# Substitutions in a nanobody against a bacterial PAS domain-containing protein

The target is a bacterial PAS domain-containing protein.

Target sequence: MVDESVIDAFQMMWGKFPEGVMLIDKSRHILAVNAACATLGFAEGMICSKMGSPESHRGCLANKALAEQKAKFRKISMDGKEFVSFWVPVVGQDNIFLHFTVGMMVDYGICEETIEN

Starting nanobody, numbered sequentially along the chain: QVQLVESGGGLVQAGGSLRLSCAASGFTFSDYMMGWYRQAPGKQRELVAAIDSGGDPFYADFVKGRFTISRGNAKNTVYLQMNSLSVEDTAVYYCATLKHLFNSSLAETYWGQGTQVTVSS

All structures and effects on binding are computed, and none has been tested experimentally.

1. Upon L98->M in CDR3, the complex is predicted to form more readily, and this variant becomes the parent, the design on which further substitutions are made. Methionine keeps leucine's contacts with target F42 and M51 and also reaches target G41, although binder M33 loses touch with target M51. The unbranched side chain may adapt better to this nonpolar patch.

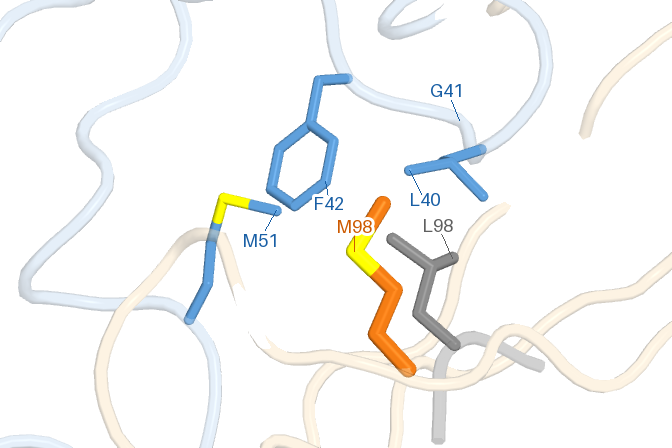
L98->M, with the old side chain in gray, the new one in orange and target L40, G41, F42 and M51 in blue. Each close-up shows one of several predicted models, with close polar atoms joined by dashes; the description keeps to bonds found in a majority of the models.

2. The computed verdict on F58->D/S105->R is greatly reduced binding. In the parent, F58 in CDR2 rests against target G45 and M46, while S105 in CDR3 hydrogen-bonds to target H99 and T101. The variant cannot be placed reliably on the target. Either new charge could be disruptive, but this step does not separate them.

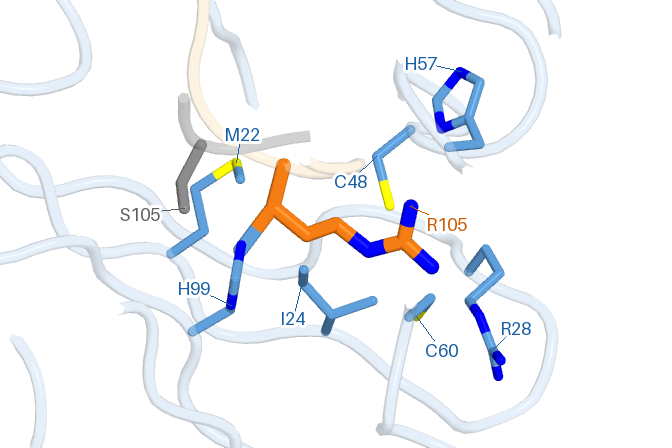
S105->R, with target M22, R28, H57 and H99.

3. M98->F/S105->F is expected to leave binding about on par with the parent, which is retained. Binder F98 touches the same target residues as methionine. Binder F105 trades serine's side-chain hydrogen bonds for packing against target C60, keeping its backbone bond to target H99. A salt bridge also appears between binder D52 and target K50, so gains may offset losses.

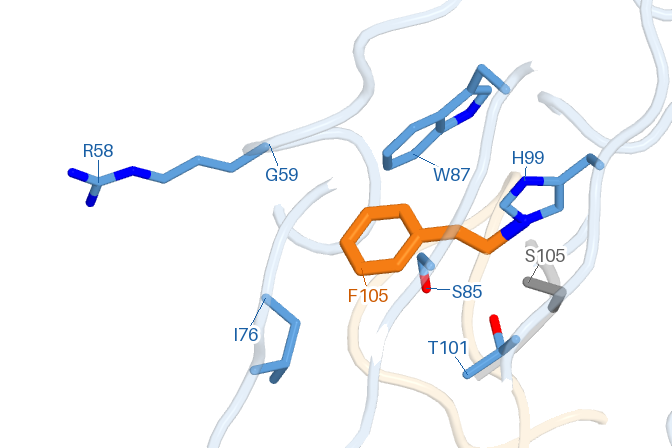
S105->F, with target S85, W87, H99 and T101.

4. Upon E108->P in CDR3, the modeled complex forms far less readily. Binder E108 only grazes target M104, yet no dependable binding geometry emerges with proline. So slight a contact hardly explains the loss; proline's constrained backbone may instead distort the loop.

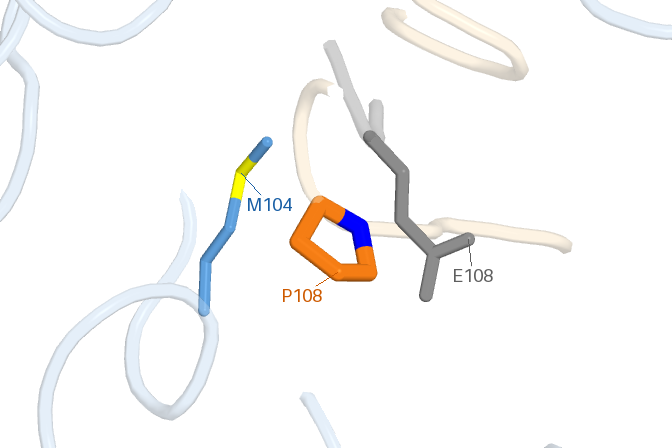
E108->P, with target M104.

5. The predicted verdict on L101->W/S105->N is essentially unchanged binding, and neither substitution is kept. Tryptophan lies against target M78, as leucine does. Asparagine gives up the hydrogen bonds to target H99 and T101, but bonds to the backbone of target G20 and touches target M22, which may compensate.

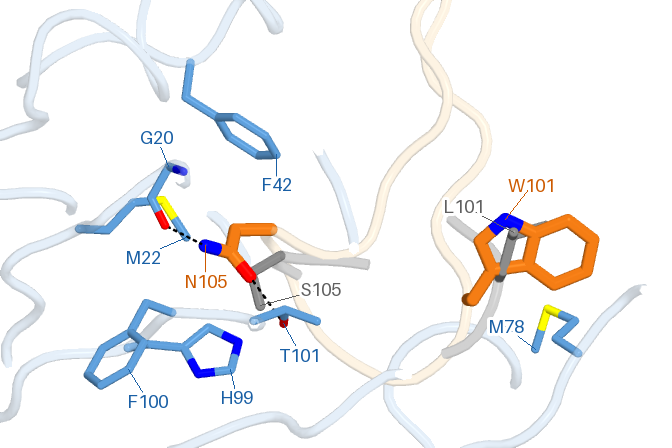
L101->W/S105->N, with target G20, M22, M78 and H99.

6. L101->Y is expected to make the binder superior to the parent, and it is carried forward. This CDR3 position still contacts target M78, while neighboring binder F102 gains backbone hydrogen bonds with target S56 and G59, and binder M33 regains target M51. The benefit may therefore come from a better-seated loop.

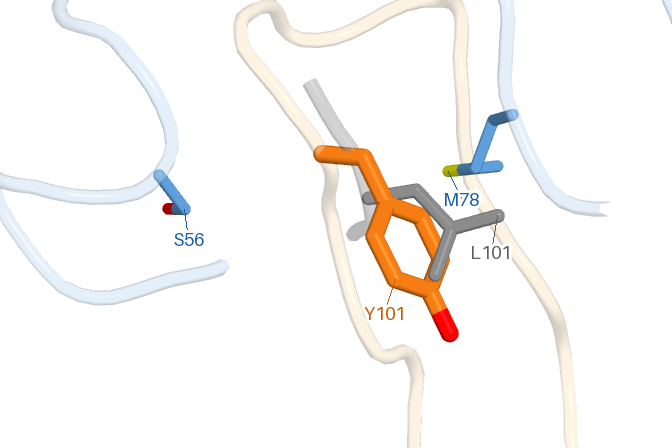
L101->Y, with target S56 and M78.

7. With S105->V, the complex is predicted to form less readily. Valine touches target M22 and H99 but loses serine's hydrogen bonds, and the backbone bonds of binder F102 also disappear. Nonpolar contact here apparently does not repay the loss of the hydroxyl.

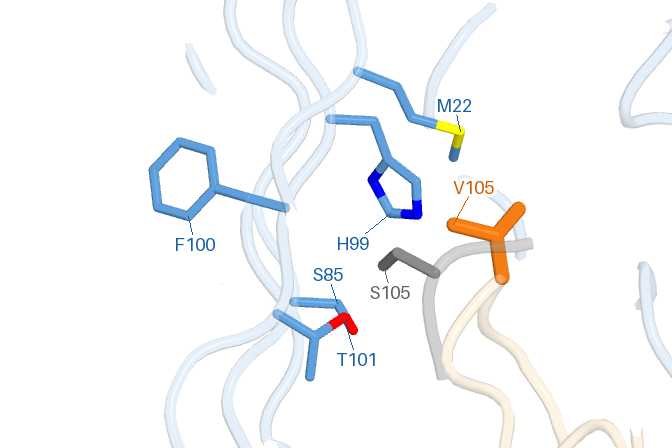
S105->V, with target M22, H99, F100 and T101.

8. For F102->P, the modeled verdict is reduced binding. Phenylalanine contacts target I76 and makes backbone hydrogen bonds with target S56, G59 and C60, whereas proline merely leans on S56. Binder N103 also loses its bonds to target S85 and H99, suggesting that proline, rigid and without an amide hydrogen, disturbs its neighbor.

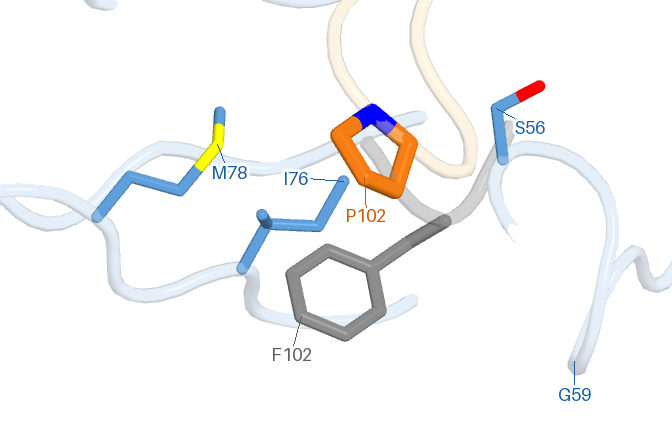
F102->P, with target S56, G59 and I76.

9. In predicted binding, D52->Y/F58->L in CDR2 makes the nanobody far superior to the parent, and both substitutions are kept. Where aspartate scarcely reaches target K50, tyrosine packs against it and hydrogen-bonds to the backbone of target I47. Leucine preserves the contacts with target G45 and M46, and binder M33 now meets M46 too. The tyrosine contacts offer a plausible explanation, although this step isolates neither substitution.

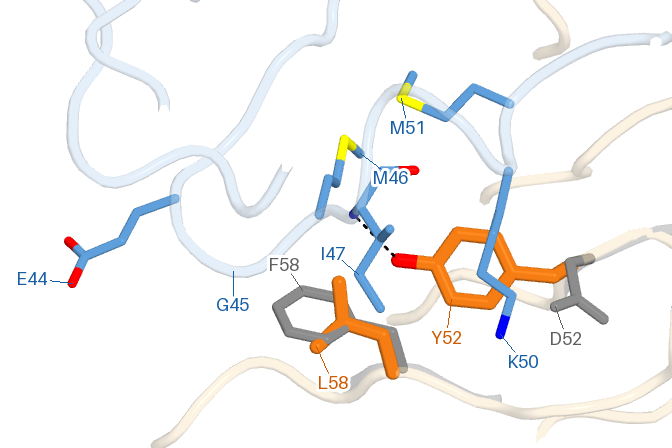
D52->Y/F58->L, with target G45, M46, I47 and K50.

10. Upon S105->K, the computed complex forms less readily. Serine's hydrogen bonds to target H99 and T101 vanish, and lysine ends up near target R28. Repulsion between these positive charges probably adds to the cost.

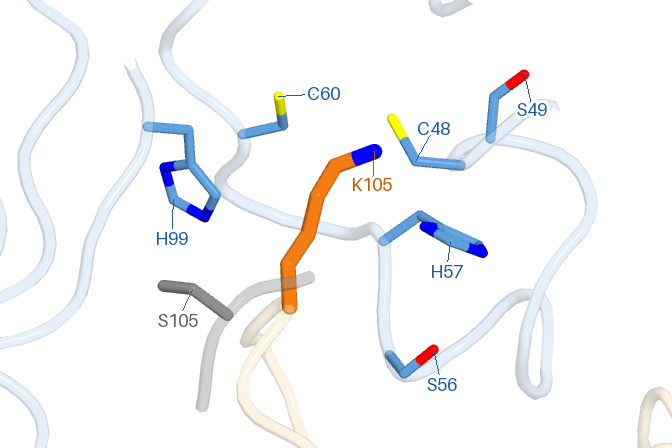
S105->K, with the parent superimposed on the new pose and target C48, H57, C60 and H99 shown.

11. The verdict on L58->W is a predicted reduction in binding. Tryptophan retains contact with target G45 and M46 and even adds a hydrogen bond to the backbone of G45. The contacts do not account for this outcome.

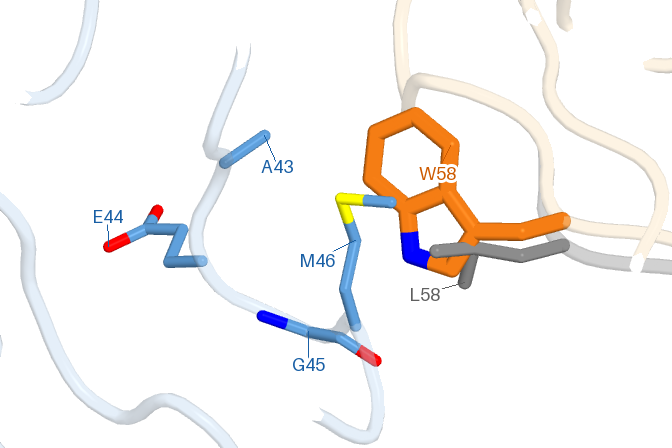
L58->W, with target A43, E44, G45 and M46.

12. T109->L in CDR3 is expected to make the binder inferior to the parent. Leucine still touches target L40 but cannot reproduce threonine's hydrogen bond to its backbone, and binder framework residue W111 loses contact with target G41. Both losses may contribute.

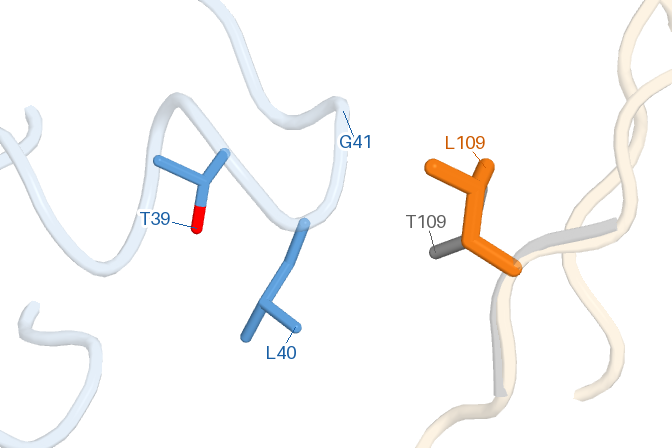
T109->L, with target T39, L40 and G41.

13. With F102->T, the complex is predicted to form about as readily, and the parent stays. Threonine only brushes target S56, G59, I76 and nearby residues, without phenylalanine's packing or backbone bonds. Those contacts thus seem dispensable, which suggests that proline's cost lies in its effect on the surrounding loop.

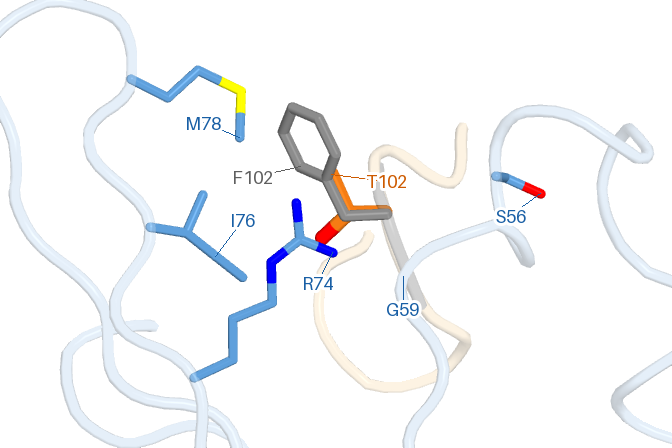
F102->T, with target S56, G59, R74 and I76.

14. The computed verdict on Y52->R is sharply reduced binding. Arginine still lies against target K50, but the hydrogen bond to target I47 is lost, as is the salt bridge from binder D56 to K50. A positive charge probably suits the surroundings of this lysine poorly.

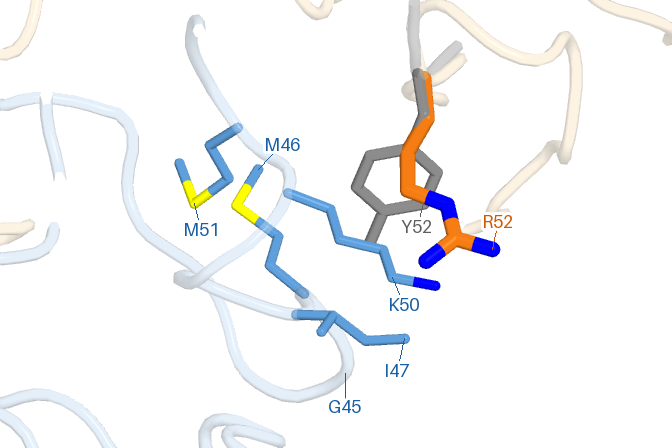
Y52->R, with target M46, I47 and K50.

15. In modeled binding, M98->L/L106->I leaves the nanobody inferior to the parent. Binder L98 lacks methionine's contact with target M51, while binder I106 exchanges target M78 for T101 and keeps target I76, F83 and M104. The result agrees with the preference for methionine in step 1, so the effect of isoleucine itself remains uncertain.

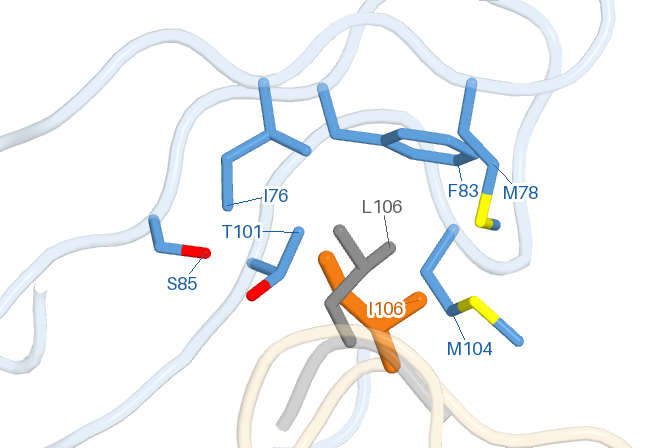
L106->I, with target I76, M78, F83, T101 and M104.

16. Upon Y52->L/N103->L, the complex is expected to form far less readily. Binder L52 touches target K50 but makes no bond to target I47. Binder L103 packs among target H57, C60 and W87, yet forfeits asparagine's hydrogen bonds to target S85 and H99. Losing polar anchors in CDR2 and CDR3 together may explain the size of the decline.

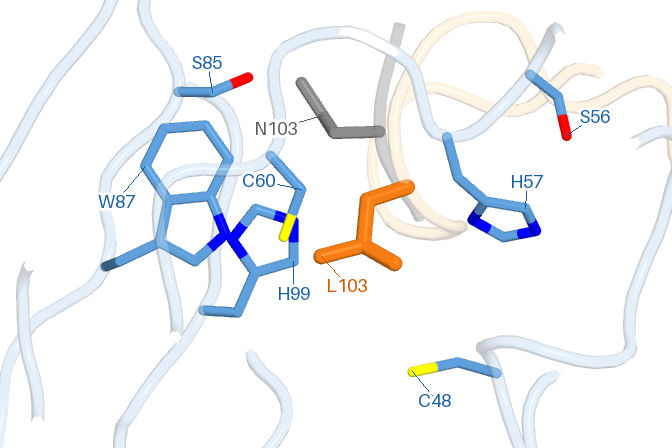
N103->L, with target H57, C60, S85, W87 and H99.

17. For T109->R, the predicted verdict is greatly reduced binding. Arginine keeps both the packing against target L40 and a hydrogen bond to its backbone, while binder M98 loses target M51. These modest changes do not explain so large an effect.

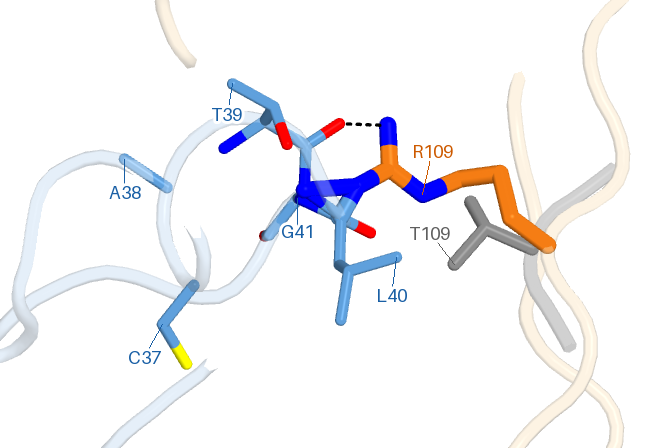
T109->R, with target T39, L40 and G41.

18. F102->P, now on the parent carrying Y52 and L58, is again expected to give an inferior binder. Proline only skims target E55 and S56, and binder N103 loses its hydrogen bonds to target S56 and H99. As in step 8, the disturbance seems to spread along the loop.

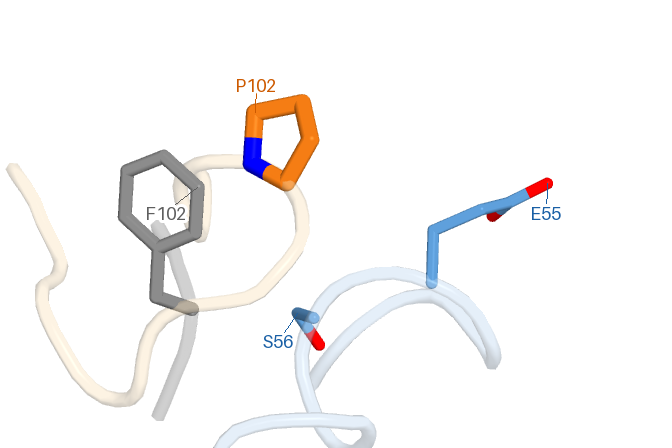
F102->P, with the parent superimposed on the new pose and target E55 and S56 shown.

19. With N103->L alone, the modeled complex forms less readily. Leucine keeps the backbone bond with target S56, bonds through its backbone to target H99 and touches target C48, H57 and C60. These contacts apparently cannot replace the side-chain amide's bonds to target S85 and H99. The steeper decline in step 16 suggests that replacing binder Y52 carries its own cost.

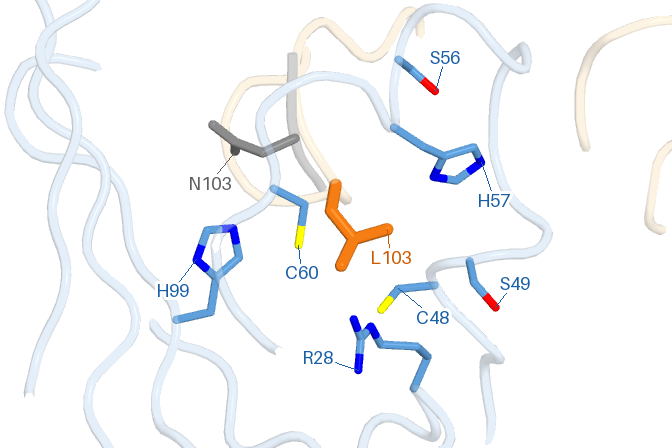
N103->L, with target C48, S56, H57, C60 and H99.

The best design overall arises in step 9. It carries D52->Y/F58->L/L98->M/L101->Y and is predicted to bind far better than the starting nanobody, through a confidently modeled interface.

Final sequence: QVQLVESGGGLVQAGGSLRLSCAASGFTFSDYMMGWYRQAPGKQRELVAAIYSGGDPLYADFVKGRFTISRGNAKNTVYLQMNSLSVEDTAVYYCATMKHYFNSSLAETYWGQGTQVTVSS

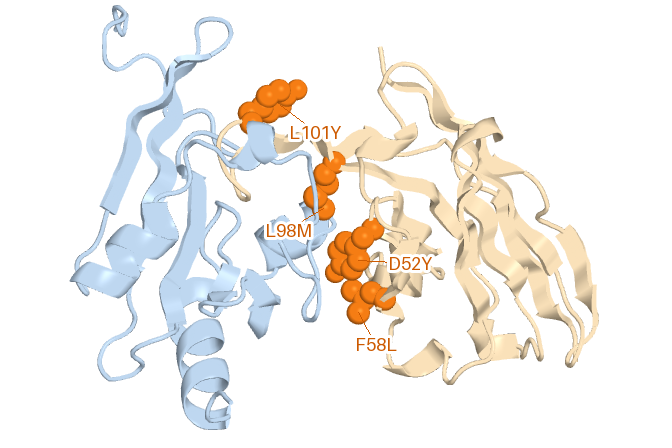
The whole final complex, with the target in pale blue, the binder in pale orange and the side chains that differ from the start as orange spheres.

Against this target, the predictions favor a CDR3 that combines uncharged hydrogen-bonding residues with nonpolar packing. Binder N103 bonds to target S85 and H99, binder S105 to target H99 and T101, and binder T109 to the backbone of target L40. Methionine is preferred to leucine at binder position 98, against target F42 and M51, and tyrosine to leucine at 101, against target M78. Binder L106 covers the hydrophobic patch around target I76 and F83, while position 102 accepts phenylalanine or threonine.

In CDR2, the predictions favor tyrosine at 52, which reaches both target K50 and the backbone of target I47, paired with leucine at 58 against target G45 and M46. Binder D56 supplies a salt bridge to target K50, and binder M33, Y37, L47 and W111 add further contacts, although none of these is varied here.

The predictions disfavor proline at binder positions 102 and 108, positive charge at 52, 105 and 109, tryptophan at 58, and aliphatic replacements for the hydrogen-bonding side chains at 103, 105 and 109.